The starting design was a 125-residue nanobody (VHH) that lay against a largely helical face of RsmD, a 16S rRNA (guanine(966)-N(2))-methyltransferase from unclassified Betaproteobacteria. All structures and outcomes here were computed, with no affinity measurements behind them.

Target sequence: MVRIIAGRWKRKQLIVLDKKNLRPTPSKIRETLFNWLTLRLDLSSALVLDLFCGSGALGIEAASRGAKQVNFIDSDQKVVDQLNYFIEGLGNPKNIKTYCKEAIEWLKLNQNAKFDLVFLDPPFESSLITETLPILYNQVNYNGYIYVEYDKEMNSLFDSIGFEVVRVGKSGAVRYCLITKK

Starting nanobody: QVQLVESGGGLVQTGGSLRLSCAASGRTDGIIIMGWFRQAPGKEREFVSSIILPNDLTFYANSVKGRFTISRDNAKNTVYLQMNSLKAEDTAVYYCAAFAIVKGKNGYSYLEEYWGQGTQVTVSS

Folding the sequences together gives this model.
């Protein structure tokens, strides 16, 4: 169970499917992230993309806090169905869209879509961050941000794709950061 | 395993040019990014330039834009850094780097970083 921290859906609970590859971002990390964003981004005008969305904890938090639009992507139909069930319970807000599709495929099919905030939290011990970031470079607006969760140091990689780290944190084995275009 | 061998470093006067080469060998089919980093004495290693495969999208540090050009030879798995209008502050050991997607024993793909031994570039007045 994951609880929404703030906004119009504060304290509502997301159900986390019991799957080995689903690891919802802890509430303390989510609070830290949105504190970082308070000084950097006007959510009410922000187009948000939750790639590899899982339970949707990050994207739903953004929507609850007033994001202009949030797109949720996950390749697992059961994950998307569970998220849609939760969204129906919220009254089917028109600023939320969900897609059951591989993240890289979705990005290639939607090349003209631009975003102010992207959540990039693929399964640990995968190459998906490295495969996805070069594509995202062209789909994140200038002065937009990518939030990345990862499990090993990646600063040389971020530099090599034209991103700079704005904030970084670590909680246990989880590393997380906010990056932006240089 | 990927092995990176840099060459082309040396001593050059201010305003001169050098061309660095980095040849990749071994299991190179997973490489998706190659690039150059440099480290001057007493300073942290810093990014210089990169090229993203296969589309050849390139990036440059602000300090080298317009003076350095990264390119590659697809057939040789080799990346080049053409360094023009060299300045004293370009003096450093230049390292080639490669980022590769590697299949593990358990079927997972993961990222490996590979680094060369470095080649010295010295720019004298």
């Amino acid at each position: 169970m994951v609880r929404i921290i703030a906004g119009r859906w504060k304290r509502k609970q997301l159900i986390v499917l019991d799957k080995k590859n689903l690891r919802p971002t802890p509430s303390k990390i989510r609070e830290t992230l949105f504190n970082w964003l308070t000084l950097r981004l006007d959510l009410s005008s922000a187009l948000v993309l939750d790639l590899f969305c899982g339970s949707g904890a990050l994207g739903i938090e953004a929507a609850s806090r007033g994001a202009k639009q949030v797109n949720f992507i996950d390749s697992d139909q059961k994950v998307v169905d569970q998220l849609n069930y939760f969204i129906e319970g919220l009254g089917n807000p028109k600023n939320i869209k969900t897609y059951c599709k591989e993240a890289i495929e979705w990005l290639k099919l939607n090349q003209n879509a631009k975003f102010d905030l992207v959540f990039l939290d693929p399964p640990f011990e995968s190459s998906l961050i490295t495969e996805t970031l070069p594509i995202l470079y062209n789909q994140v607006n200038y002065n937009g941000y990518i939030y990345v969760e990862y499990d090993k140091e990646m600063n040389s990689l971020f530099d090599s794709i034209g991103f700079e780290v704005v904030r970084v944190g670590k909680s246990g084995a989880v590393r997380y950061c906010l990056i932006t275009k240089k | 395993q990927v092995q990176l061998v840099e060459s082309g470093g040396g001593l050059v006067q201010t305003g001169g040019s050098l061309r660095l080469s980095c040849a990749a060998s071994g299991r190179t089919d997973g490489i998706i990014i190659m690039g150059w980093f440099r480290q001057a004495p007493g300073k942290e290693r810093e990014f210089v330039s990169s090229i993203i495969l296969p589309n050849d999208l390139t990036f440059y540090a602000n300090s080298v834009k317009g003076r350095f050009t990264i390119s590659r030879d697809n057939a040789k798995n080799t990346v080049y850094l053409q360094m023009n209008s060299l300045k004293a502050e370009d003096t450093a050991v230049y390292y080639c780097a490669a980022f590769a997607i590697v299949k593990g024993k358990n079927g997972y793909s993961y990222l490996e970083e590979y680094w060369g031994q470095g080649t010295q570039v010295t720019v004298s007045s």

Residues are numbered sequentially along each chain, not by an antibody scheme. In CDR1, Ile32 and Ile33 rested on target Thr130 and Ile161. From CDR2, Ser50 met target Ser160, Ile52 met Pro134, and Phe59 covered Tyr137, Ile161 and Gly162. CDR3 reached target Ser127, Thr130, Glu131, Lys152, Ser156 and Leu157, while framework Phe37 and Phe47 lay against Ser156, Asp159 and Ser160. Each mutant was compared with the working design, the best up to that point, and every change refers to the nanobody.

The first mutant, p.Tyr108Arg, replaced a CDR3 tyrosine that only grazed target Glu125. The modelled interaction got stronger, and the change was kept. Arg108 hydrogen-bonded to the backbone of target Phe124, suggesting that a long, flexible donor suited this loop better than the ring had.

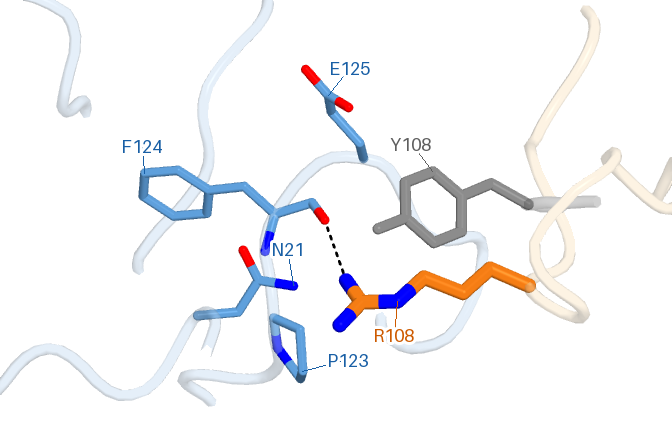
The p.Tyr108Arg site near Phe124 and Glu125, with the old side chain gray, the new one orange and target residues blue. Dashes in these pictures mark polar contacts in a single prediction; some don't hold up in repeat predictions, and the text doesn't count them.

In CDR2, p.Pro54Phe changed a proline with no steady target contact. This was predicted to stabilize the complex and joined the working design. Phe54 lay against target Pro134, probably burying nonpolar helix surface that the small proline could not reach.

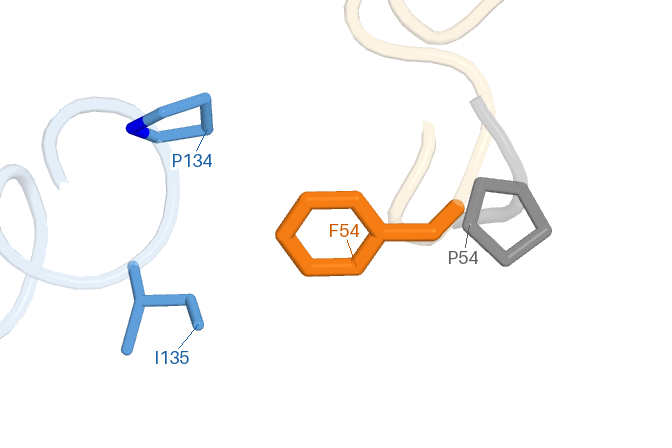
The p.Pro54Phe site beside target Pro134 and Ile135.

With p.Ile32His, CDR1 exchanged the isoleucine resting on target Thr130. The modelled interaction weakened, so Ile32 stayed. Histidine merely brushed target Glu131, and although binder Leu111 gained packing and a backbone hydrogen bond with target Lys152, these apparently did not make up for the lost nonpolar fit.

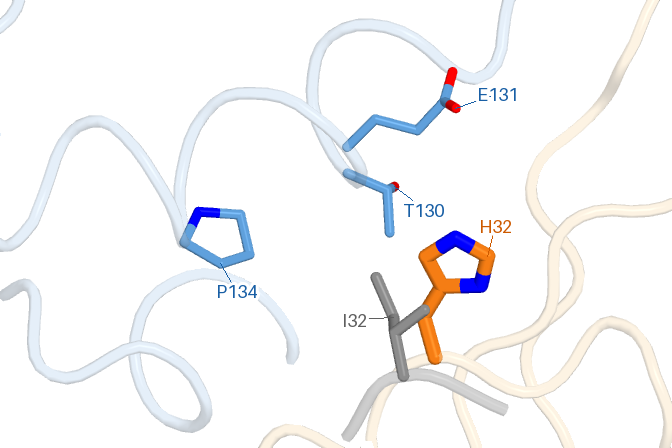
The p.Ile32His site with target Thr130, Glu131 and Pro134.

Next door, p.Ile33Val shortened the side chain touching target Ile161. Predicted stability was essentially unchanged, and isoleucine was retained. Valine leaned on target Ser160 instead, so a smaller residue with the same branching seemed an adequate substitute.

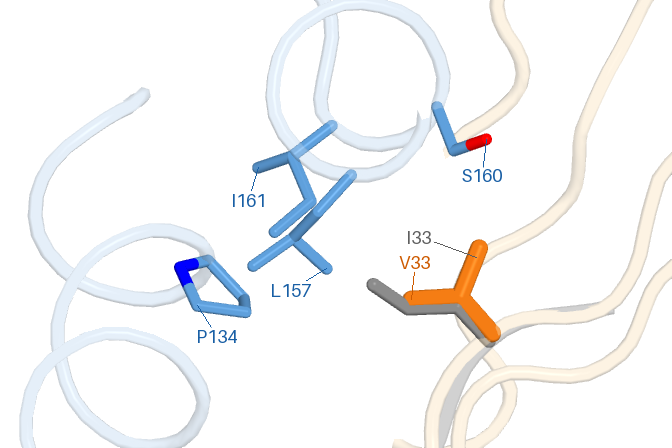
The p.Ile33Val site near target Ser160 and Ile161.

The CDR3 change p.Gly104Ser added a side chain at a position without steady target contact. The modelled interaction held level, and the mutant was set aside. Serine found no lasting partner either, which likely explained the indifference.

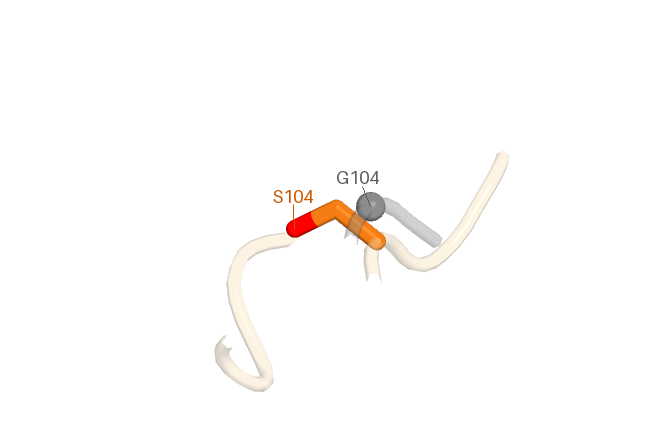
The p.Gly104Ser site, with no target residue close enough to draw.

CDR3 Ile101 spanned target Ser127, Thr130 and Glu131 in the working design, and p.Ile101Leu moved its branch point. The swap was predicted to destabilize the complex and was dropped. Leucine kept Thr130 and Glu131 but lost Ser127, suggesting that shape mattered here as well as hydrophobicity.

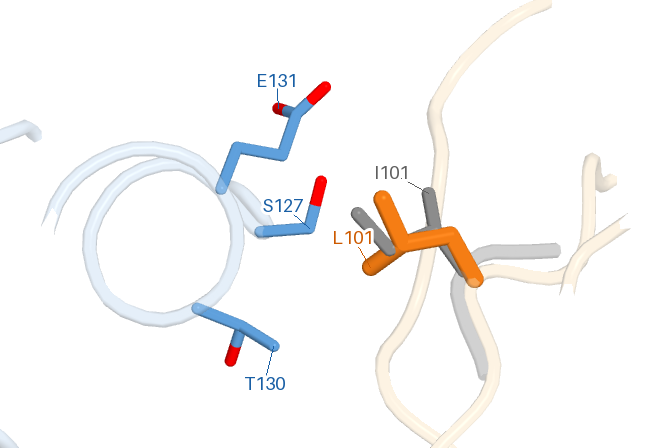
The p.Ile101Leu site against target Ser127, Thr130 and Glu131.

One mutant combined p.Ser50Asp, p.Phe99Leu and p.Ile101Glu. Ser50 had touched target Ser160 and hydrogen-bonded to its backbone, CDR3 Phe99 had covered Ser156 and Leu157, and Ile101 had lain along Ser127, Thr130 and Glu131. The modelled interaction became much weaker, and none was kept. No reliable binding arrangement emerged. New carboxylates near target Glu131 and Asp159 may have been repelled, but no single change could be blamed.

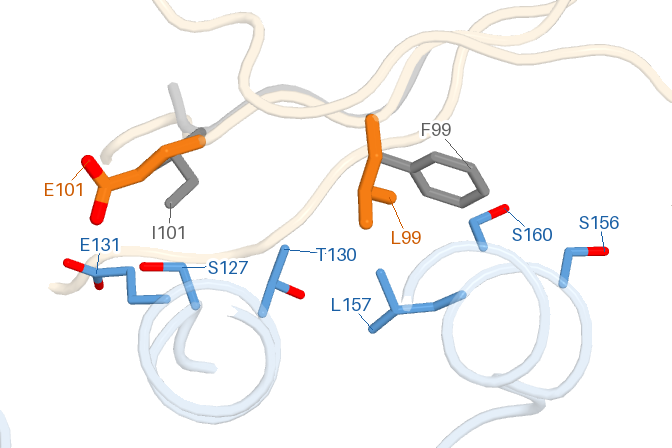
The p.Ile101Glu and p.Phe99Leu sites, laid onto the earlier pose, near target Thr130, Glu131, Ser156 and Leu157.

In CDR3, p.Ser109Arg altered a residue whose backbone hydrogen-bonded to that of target Ser127. Predicted stability hardly moved, so serine remained. Arginine retained a backbone hydrogen bond to Ser127 and added a salt bridge with target Glu131, whose benefit may have been offset by the cost of desolvating and ordering the side chain.

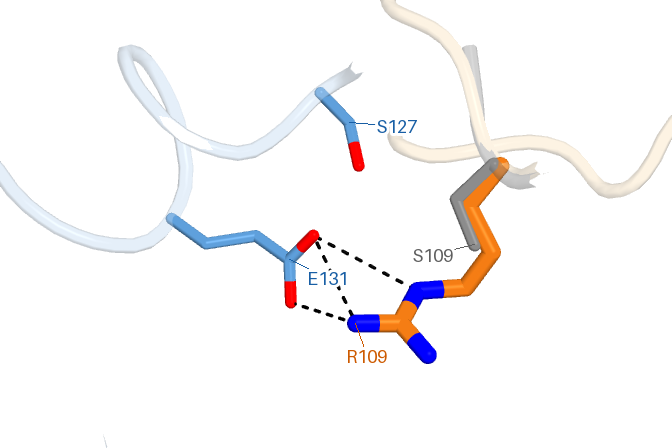
The p.Ser109Arg site with target Ser127 and Glu131.

The changes p.Ile32Ser, p.Ile33Met and p.Ser109Thr came together, at residues contacting target Thr130, Ile161 and Ser127, respectively. They were predicted to destabilize the complex greatly and were discarded. The model could not place this nanobody with confidence. Disturbing both CDR1 isoleucines was a plausible cause, though this mutant did not separate the effects.

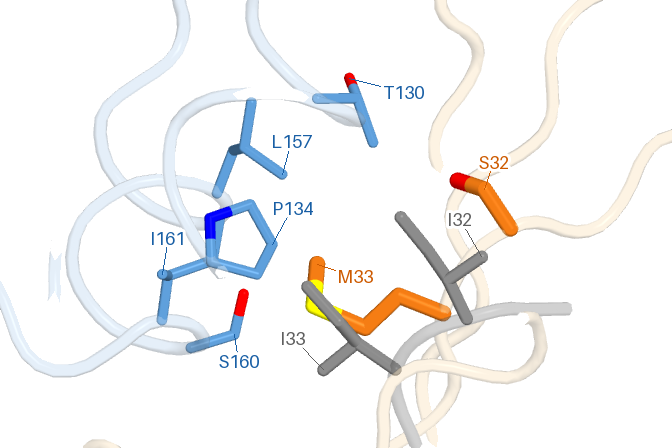
The p.Ile33Met and p.Ile32Ser sites near target Thr130 and Ile161.

A single hydroxyl was added by p.Phe59Tyr, on the CDR2 ring covering target Tyr137, Ile161 and Gly162. The modelled interaction weakened sharply, and Phe59 stayed. Tyrosine touched the same residues, so the contacts did not explain the loss. Its hydroxyl may have been crowded or left without a partner.

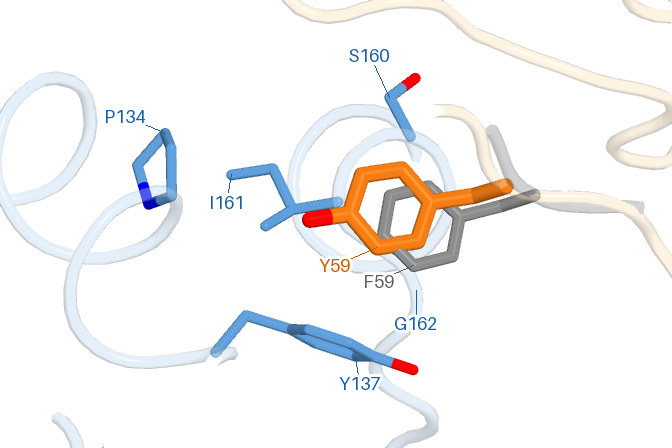
The p.Phe59Tyr site against target Tyr137, Ile161 and Gly162.

With p.Phe99Glu, an acid replaced the ring lying on target Ser156 and Leu157. A large destabilization was predicted, and the change was rejected. No dependable docking was found, consistent with trading nonpolar packing for a charge that would be costly to bury.

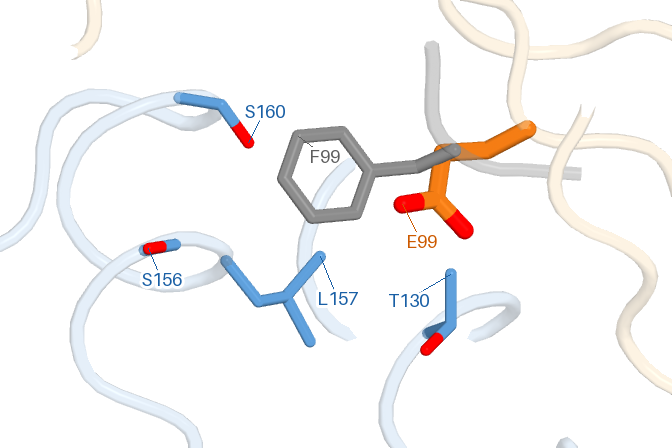
The p.Phe99Glu site near target Ser156 and Leu157.

Another mutant joined p.Phe59Ala, p.Phe99Ala and p.Leu111Phe. The two rings had covered the target patches around Ile161 and Leu157, and CDR3 Leu111 had touched Thr130. The modelled interaction got far weaker, leaving the working design as it was. The nanobody's placement became uncertain, perhaps from losing both rings, perhaps from added bulk at 111.

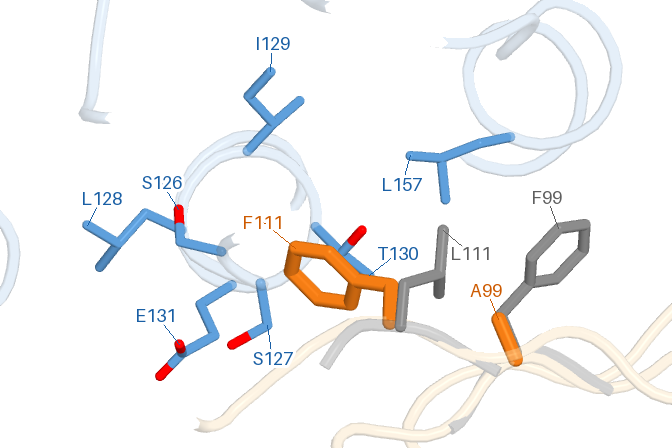
The p.Leu111Phe and p.Phe99Ala sites, laid onto the earlier pose, near target Thr130 and Leu157.

The set p.Ile32Phe, p.Ser50Arg and p.Asn55Val altered the partners of target Thr130 and Ser160, plus a CDR2 asparagine that skimmed Asn138. It was predicted to destabilize the complex severely and was not adopted. No trustworthy pose was obtained. Arginine might not have fitted the space serine occupied, although the other changes could also have contributed.

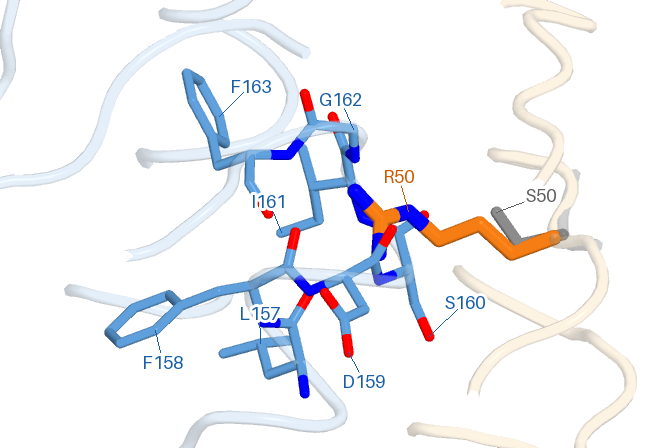
The p.Ser50Arg site, laid onto the earlier pose, near target Asp159, Ser160 and Ile161.

Tested alone, p.Ile33Met put a longer, unbranched side chain in place of the one touching target Ile161. The modelled interaction was much weaker, so isoleucine remained. Methionine still reached Ile161, but binder Phe99 lost its hold on target Ser156 and Leu157, suggesting that the extra length disturbed neighbouring packing. This change could have sufficed to undermine the earlier triple mutant containing it.

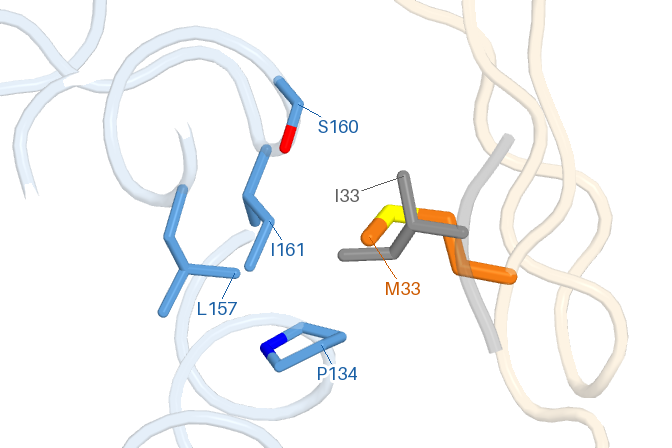
The p.Ile33Met site among target Leu157, Ser160 and Ile161.

The changes p.Leu57Gln, p.Ser109Leu and p.Leu111Ala were made together. CDR2 Leu57 had rested on target Tyr137, Ser109 had bonded to the Ser127 backbone, and Leu111 had touched Thr130. The combination was predicted to stabilize the complex greatly and became the working design. Gln57 kept Tyr137 and added a hydrogen bond to target Asn138, while Ala111 still met Thr130. Leu109 only brushed target residues 125–127 and Glu131, without serine's hydrogen bond, and binder Ile52 lost contact with Pro134. The new amide bond partner or reduced bulk at 111 may have helped, but neither was isolated.

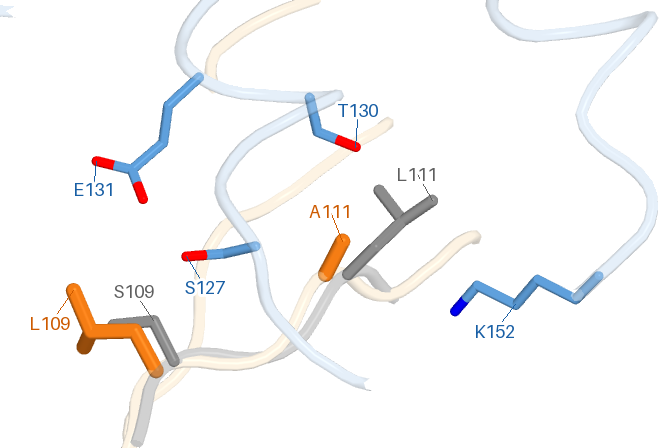
The p.Leu111Ala and p.Ser109Leu sites near target Ser127, Thr130 and Glu131.

On this background, p.Leu109Arg replaced the leucine lightly touching target Glu125, Ser126, Ser127 and Glu131. The modelled interaction was about as strong as before, and leucine stayed. Arginine again formed a salt bridge with Glu131, suggesting that this pairing offered little net benefit in either setting.

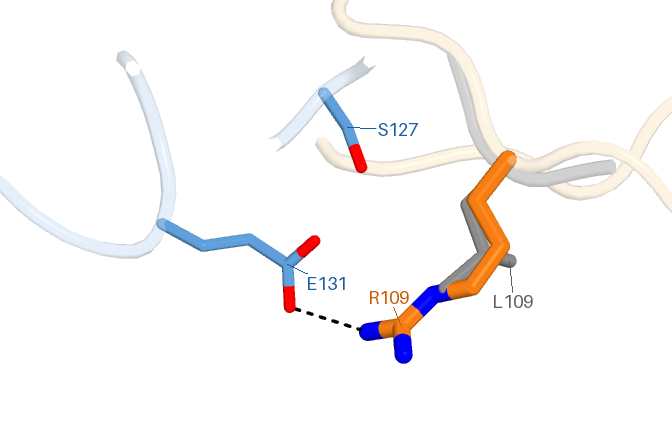
The p.Leu109Arg site with target Ser127 and Glu131.

The CDR2 ring resting on target Pro134 was enlarged by p.Phe54Trp. Predicted stability stayed about the same, so Phe54 was retained. Tryptophan reached target Ile135 as well, but phenylalanine had probably already covered the most useful surface.

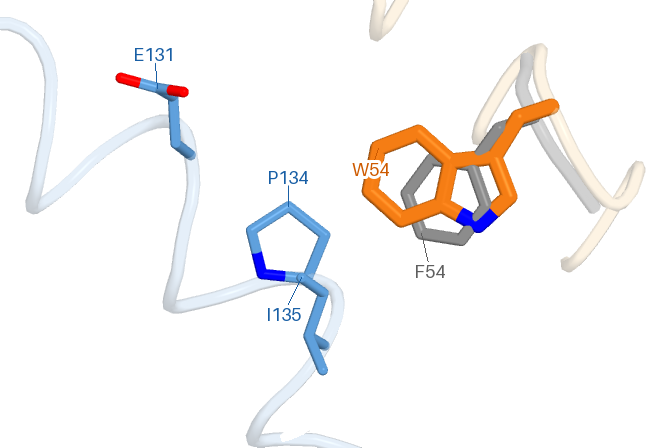
The p.Phe54Trp site beside target Pro134 and Ile135.

The best design overall carried p.Pro54Phe, p.Leu57Gln, p.Tyr108Arg, p.Ser109Leu and p.Leu111Ala. Its modelled interaction was far stronger than that of the starting design, and its interface was confidently predicted.

Final nanobody: QVQLVESGGGLVQTGGSLRLSCAASGRTDGIIIMGWFRQAPGKEREFVSSIILFNDQTFYANSVKGRFTISRDNAKNTVYLQMNSLKAEDTAVYYCAAFAIVKGKNGRLYAEEYWGQGTQVTVSS

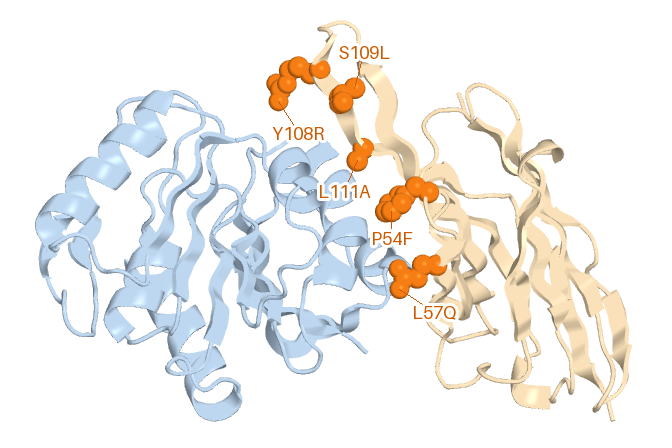
The final complex, with the target pale blue, the binder pale orange and side chains differing from the start as orange spheres.

For this target, the predictions favored a closely fitted, mostly nonpolar binder surface. That meant isoleucines at 32 and 101 against target Thr130, isoleucine or valine at 33 near Ser160 and Ile161, Phe59 over Tyr137, Ile161 and Gly162, and Phe99 over Ser156 and Leu157. Framework Phe37, Phe47 and Trp115 also contacted the target's 156–160 stretch but were never varied. An aromatic residue at 54 suited target Pro134, and Ser50 retained its hydrogen bond to Ser160. Gln57, Leu109 and Ala111 were favored as a group. Arg108 helped when introduced, though its bond to target Phe124 was not among the final design's steady contacts.

The predictions argued against histidine at 32, methionine at 33, tyrosine at 59, glutamate at 99 and leucine at 101, and against charge at 50, though that was tested only in combinations. Extra contacts from arginine at 109 or tryptophan at 54 brought no clear predicted gain, so the models favored preserving the fit of the core over simply touching more of the target.